Mutating an antibody Fv against a DUF4440 domain protein

The starting design is an antibody Fv that sits across a helix and neighboring strands of its target, a DUF4440 domain-containing protein from the Bacteroidota/Chlorobiota group. All structures and binding outcomes here come from computation, not measurement.

Target: MIEEQLKKQFQQIENNFNIAVISNKVDEIKKCITSDWVLVDSQGGIIPQEGFFKVLEQGSLTHSTMTKEILRVKVYGDIALVTGRGQNTGTWQGQPLEADEWITDVYKKENDQWLCVLTHLTPVKK

Starting Fv: VH: QVQLKQSGAELMKPGASVKISCKATGYTSNSPVLEWVKQRPGHGLEWIGEIFLKNQKANYNEKFKGKATLTADTSSNTAYMQLSSLTSEDSAVYYCARPLPPKGYFYIWAFFAFWGQGTSVTVSS VL: DIQLTQSPASLSASVGETVTITCRASGNSYSRIAWYQQKQGKSPQLLVYNDYELADGVPSRFSGSGSGTQYSLKINSLQPEDFGNYYCQHSSFSSITFGGGTKLELK

Predicted structure:
């Protein structure tokens, strides 16, 4: 019951985050994350936001579609663990890419706003 | 095997501009980026910047913004560096280089595995 | 942003000796170190990348090590072809920086 209410809340937060990412605009993405947000990728390791922003600003990485279905939400005070399955499409260095991933986003509540501190990606095995 | 061939030595007057080229061969698809490095005697190596050949976007070391302009011709797999308003401080050997191939979508570290032969630029005093 | 202090600036050694060159970074913000050899009149050649990994074709007498902001290149049992200049290089998202270099000379 409480978890279903939290899933709906965080589904809207994740939808807004996905909209920011597929905009490919750094300023929009910054509205969804903390100043120390990192991305953990299975092949690239720990990616600070500066590195993620670099590849977006250069046009090396683009996203065109992005979805995430939340499967689990746990809140511990001002920290939320939001786990789901996400799919996205885009380009990497001009070549089409697709991803199907288990995603955990860690959120921190600051001034009544949930901001993402960490995105951890694990590829779904075929 | 990847090879980087640079244009020949340049003798220039102060205030002029020079454009040097770097042609990549031996790797024809998905050539992501070329790096440029300056070497003056006694000053070691300095990173100038990089250019993505596909979309021609360039990143510069702050020190070289306004001095260097990086461009590319993707059809010929050739990158160019133009140096403007030349002074004696611009006299150096200039290298193009290519990093190791990316290991994943977010490969962020550049380690210069392939180097051109260098282009000597001499600015007369 | 990141400064590299490489030492020593020059080093004399004999064939068969073991030498160590050090590189200190002013910070370690998600970055990696590489090492290059450059012989007189030649382009630099990659020796070590990603802190510890040998580039293809580099003899195993070369090794990289490091902890925190301190990194080293070790050359065991120097050979005549090992004399020349050595540079460390720091790579991060926002910058690429080279050390000042070490001239390795035959004693």
């Amino acid at each position: 019951m409480i978890e279903e209410q939290l899933k709906k809340q965080f589904q809207q937060i994740e939808n807004n985050f996905n909209i920011a990412v597929i905009s490919n605009k750094v300023d929009e993405i910054k509205k969804c994350i903390t100043s120390d947000w990192v991305l953990v990728d299975s092949q690239g390791g720990i990616i600070p936001q500066e590195g993620f922003f670099k590849v977006l600003e250069q046009g090396s990485l683009t996203h065109s579609t992005m979805t995430k279905e939340i499967l689990r939400v746990k809140v511990y005070g001002d920290i939320a663990l939001v786990t789901g399955r996400g799919q996205n499409t885009g380009t990497w260095q001009g070549q089409p890419l697709e991803a199907d991933e288990w995603i955990t986003d860690v959120y921190k509540k600051e001034n009544d706003q949930w901001l993402c501190v960490l995105t951890h990606l694990t590829p779904v095995k075929k | 095997q990847v090879q980087l061939k640079q244009s020949g030595a340049e003798l220039m007057k102060p205030g002029a501009s020079v454009k040097i080229s770097c042609k990549a061969t031996g790797y024809t698809s998905n050539s992501p980026v070329l790096e440029w490095v300056k070497q003056r005697p006694g000053h070691g190596l300095e990173w100038i910047g990089e250019i993505f050949l596909k979309n021609q976007k360039a990143n510069y070391n702050e020190k070289f913004k306004g001095k260097a302009t990086l461009t590319a011709d993707t059809s010929s797999n050739t990158a160019y560096m133009q140096l403007s308003s030349l002074t004696s401080e611009d006299s150096a050997v200039y290298y193009c280089a290519r990093p190791l191939p990316p290991k994943g979508y977010f490969y962020i570290w550049a380690f210069f595995a392939f180097w051109g032969q260098g282009t000597s630029v001499t600015v007369s005093s | 942003d990141i400064q590299l202090t490489q030492s020593p600036a020059s080093l004399s050694a004999s064939v068969g000796e073991t030498v160590t060159i050090t590189c200190r970074a002013s910070g370690n913000s998600y970055s990696r170190i590489a090492w290059y050899q450059q012989k007189q009149g030649k382009s630099p050649q990659l020796l070590v990348y990603n802190d510890y990994e040998l580039a293809d074709g580099v003899p195993s007498r070369f090794s990289g090590s490091g902890s925190g902001t301190q990194y080293s290149l070790k050359i065991n049992s120097l050979q005549p072809e090992d004399f020349g200049n050595y540079y460390c290089q720091h790579s991060s998202f926002s910058s690429i920086t080279f050390g000042g270099g070490t001239k390795l000379e035959l004693k």

Numbering runs sequentially along each chain; antibody residues carry VH or VL, and the rest belong to the target. From CDR-H3, VH F106 nestles among L39, D41, I47, F52, V55 and L61, while VH Y105 rests on L97. CDR-H2 follows the helix: VH E50 forms a salt bridge with K54, VH F52 lies against Q58, and VH N55 and VH K57 hydrogen-bond to the backbone. VH N30 bonds to Q95. VL Y30 covers I46 and P48, and VL F93 lies over P48, E50 and G51, its backbone hydrogen-bonded to K54. Each round mutates the best design so far, the parent.

The first round combines VH F106H/VL F93I, and predicted binding is essentially unchanged. The histidine gains a hydrogen bond to D41 but no longer reaches F52, V55 or L61, while the isoleucine keeps the contacts of VL F93. A polar gain may offset lost hydrophobic burial, though the pairing leaves that uncertain. The parent stays.

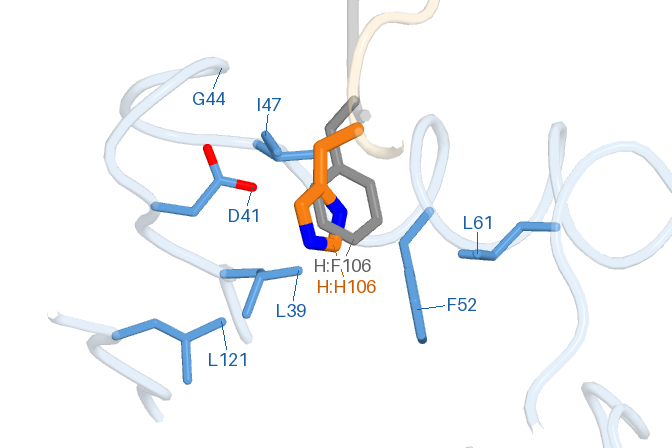
VH F106H near target L39, D41, I47 and F52, with the old side chain gray, the new one orange and target residues blue. Throughout, dashed lines are the polar contacts of just the one model drawn; the text goes by what most predictions agree on, which may be fewer bonds.

VH Y105R/VL F93Y is computed to be strongly favorable. The arginine leaves L97 to form salt bridges with D41 and E101 and lie along Q43, while VH F106 relinquishes D41. VL Y93 keeps E50, G51 and the K54 bond but releases P48. Meanwhile VH I108 meets I47, VH W109 meets G44, and VL R32 hydrogen-bonds to the G44 backbone. Putting a positive charge beside acidic residues is an attractive explanation, but neither mutation is tested alone. Both enter the parent.

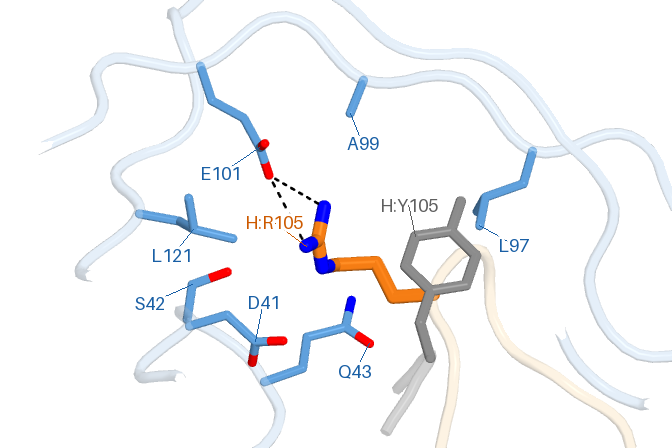
VH Y105R with target D41, Q43, L97 and E101.

With VH Y107W/VL Y93K, the Fv is a far poorer predicted binder. In the parent, VH Y107 leans on W92 and VL Y93 on the start of the helix. The mutant cannot be placed reliably, so there are no new contacts to explain the result, and the pair is dropped.

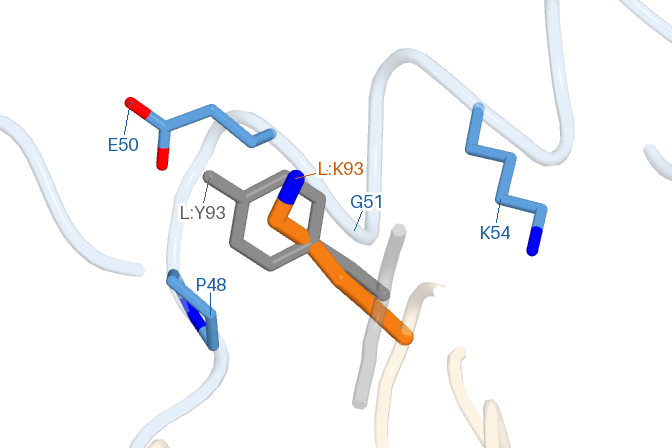
VL Y93K with target P48, E50, G51 and K54.

VH F106Y, made alone, is computed to be unfavorable. The ring retains L39, F52 and L61 but trades I47 and W92 for H63 and L121, and the Fv shifts. Despite new contacts with Q93 and Q58, it loses the salt bridges from VH E50 to K54 and VH R105 to D41, along with the VH N55 backbone bond. The added hydroxyl probably makes the ring seat differently in this largely hydrophobic pocket. Phenylalanine stays.

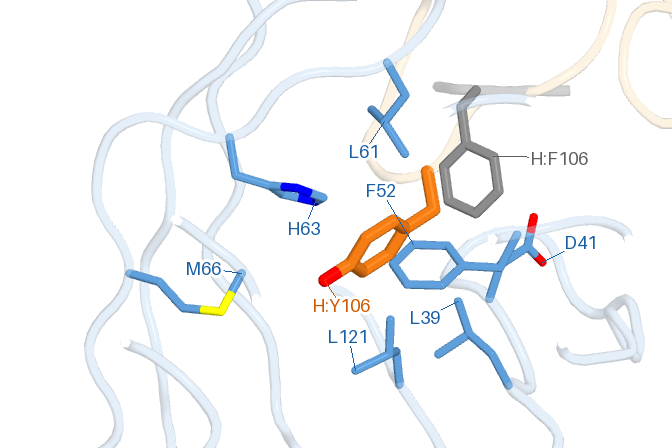
VH F106Y among target L39, F52, L61, H63 and L121.

Next, VH I108H gives a poorer predicted binder. The isoleucine fits against I47 and G51, whereas the histidine only grazes Q43 and G44. VH F106 also loses W92, and VH R105 moves from Q43 to L97. This nonpolar patch seems to suit a branched aliphatic side chain better than a polar ring, and the parent is kept.

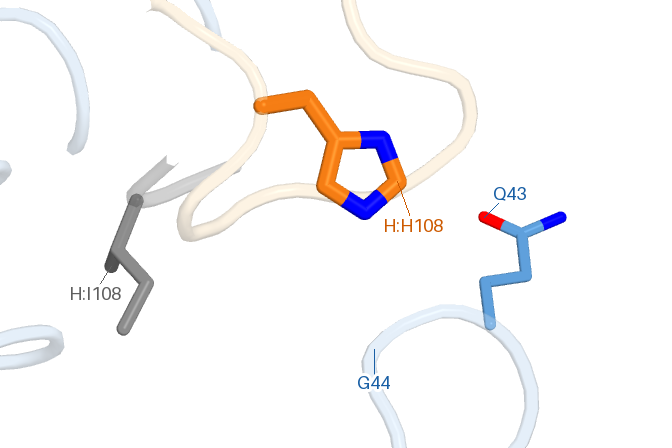
VH I108H near target Q43 and G44, with the old binder superimposed on the new pose.

The pair VH K103Y/VL Y30W is computed to be strongly unfavorable. The new tyrosine settles on Q43, which the lysine only brushed, but the tryptophan holds just P48 and lets go of I46. The Fv moves, breaking the salt bridges to K54 and D41, and VH R105 turns toward N88 and L97. Either larger ring could be displacing the interface; neither is retained.

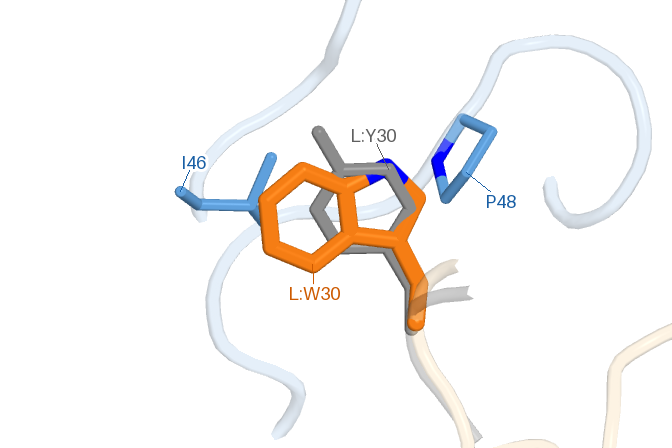
VL Y30W beside target I46 and P48.

A much poorer predicted binder results from VH P32L/VL Y93H. The mutations replace a proline resting on Q93 and the tyrosine covering E50 and G51. No trustworthy arrangement of the complex emerges, leaving the cause unresolved and the parent unchanged.

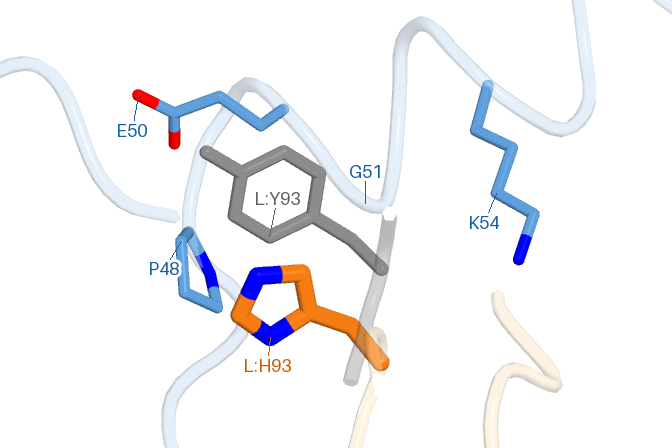
VL Y93H with target P48, E50, G51 and K54.

On its own, VH G104I is computed to be unfavorable. The glycine just skims L97, and the isoleucine makes a firmer contact, with Q43, so contacts alone do not explain the loss. CDR-H3 may need the backbone freedom of glycine here. The mutation is discarded.

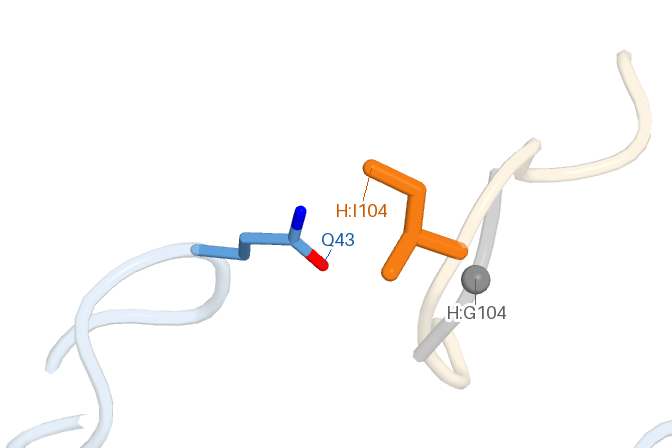
VH G104I next to target Q43.

VL Y93W is computed to be about neutral. Tryptophan covers E50 and G51 just as tyrosine does, and the bond to K54, which comes from the backbone, survives. The larger ring appears to find nothing further to grip, so tyrosine stays.

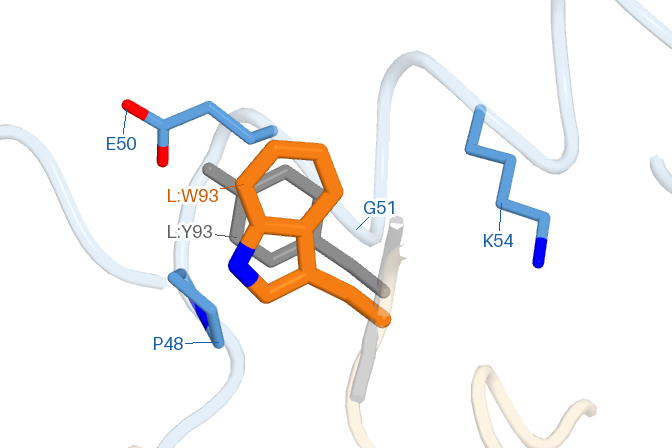
VL Y93W over target P48, E50, G51 and K54.

VH P101Q makes a better predicted binder. The proline has no consistent partner, but the glutamine reaches Q93. VH R105 also fits more closely against D41, while VH P102 comes away from W92. A longer polar side chain plausibly suits this polar target loop, and removing a proline may also let CDR-H3 relax. This becomes the parent.

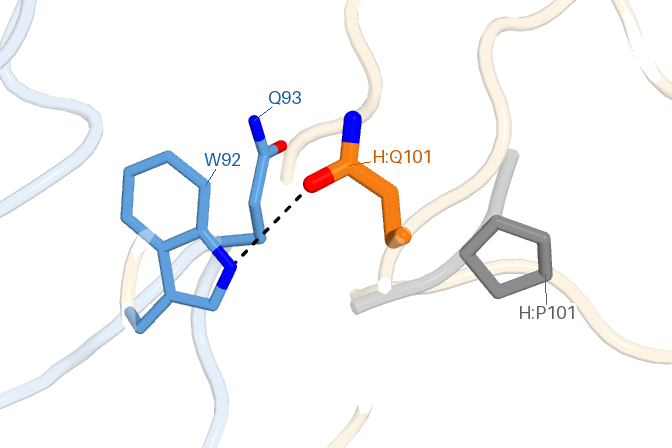
VH P101Q beside target W92 and Q93.

For VH S31N/VH P102E, the computed effect is strongly unfavorable. The asparagine, like the serine, makes only glancing contacts around Q93, and the glutamate loses the proline's light touch on Q43. VH R105 parts from D41, salt bridge included, and VH F52 leaves G59; new contacts at G94 and P48 do not compensate. An acidic residue might distract the nearby arginine, or the loop might need this proline, but the mutations are not separated. Both are dropped.

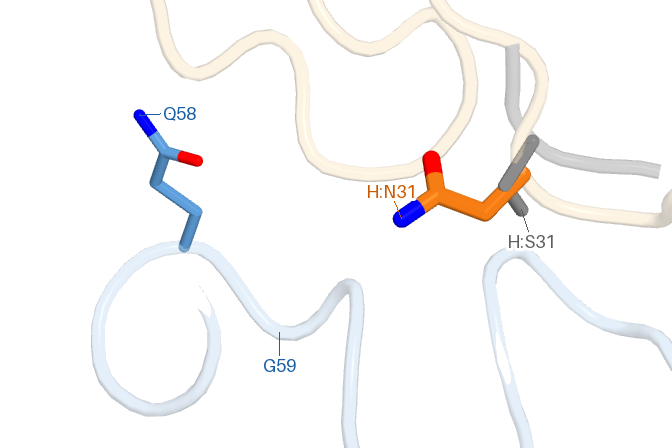
VH S31N near target Q58 and G59.

VH P32L/VH Y107S is computed to be favorable. The leucine gives up the proline's faint contact with Q93, and the serine, like the tyrosine, only brushes V55 and W92. The visible gain is VH S31 settling against Q93, so the benefit may come indirectly through loop shape. Both mutations are carried forward. VH P32L is evidently tolerable here, although its earlier appearance involved a different partner and parent.

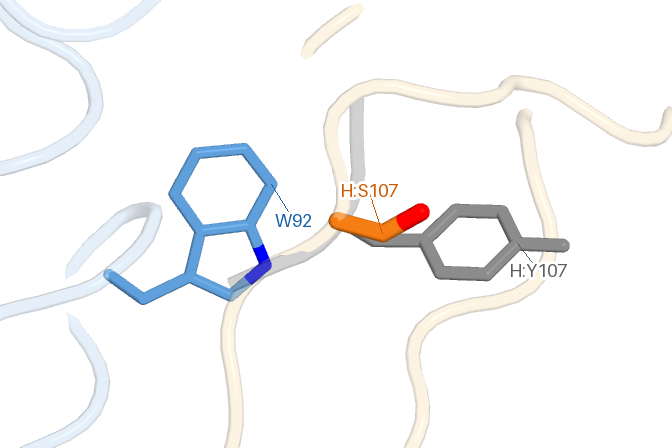
VH Y107S near target W92.

On this new parent, VH F106Y yields a far poorer predicted binder. The ring leaves I47, V55 and W92 for L39, D41 and L121, and hydrogen-bonds to H63. VH N59 picks up Q58, but the VH E50 salt bridge to K54 breaks, VH F52 leaves Q58, and VH S31 leaves Q93. The new hydrogen bond apparently cannot repay that rearrangement, and the parent stands.

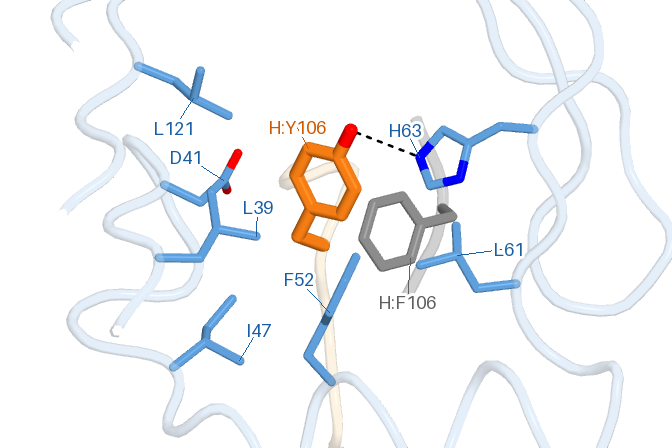
VH F106Y among target L39, D41, F52, L61 and H63, with the old binder superimposed on the new pose.

VH F106Y/VL R32K is computed to be strongly unfavorable. The tyrosine again reaches L121 at the expense of V55 and W92, and the shorter lysine loses the arginine's hydrogen bond to the G44 backbone. VH F52 comes off G59 and S60, and VH V33 off Q93. Since the tyrosine is already costly alone, the lysine's share is unclear. Neither is kept.

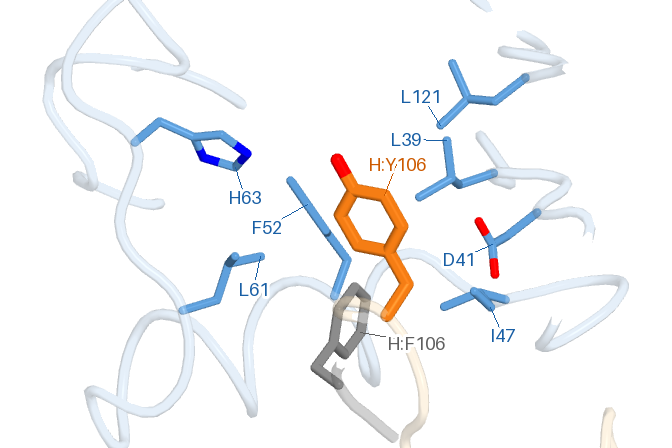
VH F106Y among target L39, I47, F52, L61 and L121, with the old binder superimposed on the new pose.

The best design overall carries VH P32L/VH P101Q/VH Y105R/VH Y107S/VL F93Y. It is a far better predicted binder than the start, with a confidently modelled interface.

Final Fv: VH: QVQLKQSGAELMKPGASVKISCKATGYTSNSLVLEWVKQRPGHGLEWIGEIFLKNQKANYNEKFKGKATLTADTSSNTAYMQLSSLTSEDSAVYYCARPLQPKGRFSIWAFFAFWGQGTSVTVSS VL: DIQLTQSPASLSASVGETVTITCRASGNSYSRIAWYQQKQGKSPQLLVYNDYELADGVPSRFSGSGSGTQYSLKINSLQPEDFGNYYCQHSSYSSITFGGGTKLELK

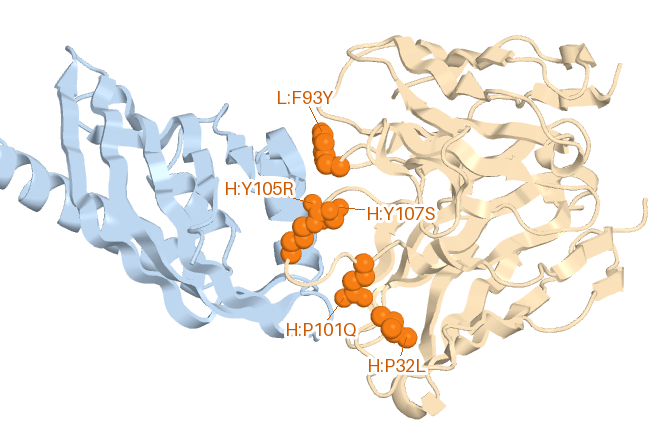
The whole final complex, target pale blue and Fv pale orange, with side chains that differ from the start as orange spheres.

Against this target, the predictions favor a hydrophobic center: phenylalanine at VH 106 among I47, F52, V55, L61 and W92, with isoleucine at VH 108 and tryptophan at VH 109 over I47. Around it, the best design keeps acidic VH E50 opposite K54, VH F52 and VH N55 at Q58, VL Y30 on I46 and P48, and VL R32 at the G44 backbone. Arginine at VH 105 accompanies the large early gain, although the final model shows it lying on Q43 without the earlier salt bridges. Glutamine is preferred to proline at VH 101, near Q93, and VL 93 accepts tyrosine or tryptophan over E50 and G51.

The predictions disfavor tyrosine at VH 106, histidine at VH 108 and isoleucine in place of VH G104. Lysine and histidine at VL 93 deserve caution, though each appears only in a pair. A new local contact is not enough, especially when it comes with the loss of the salt bridge to K54 or D41.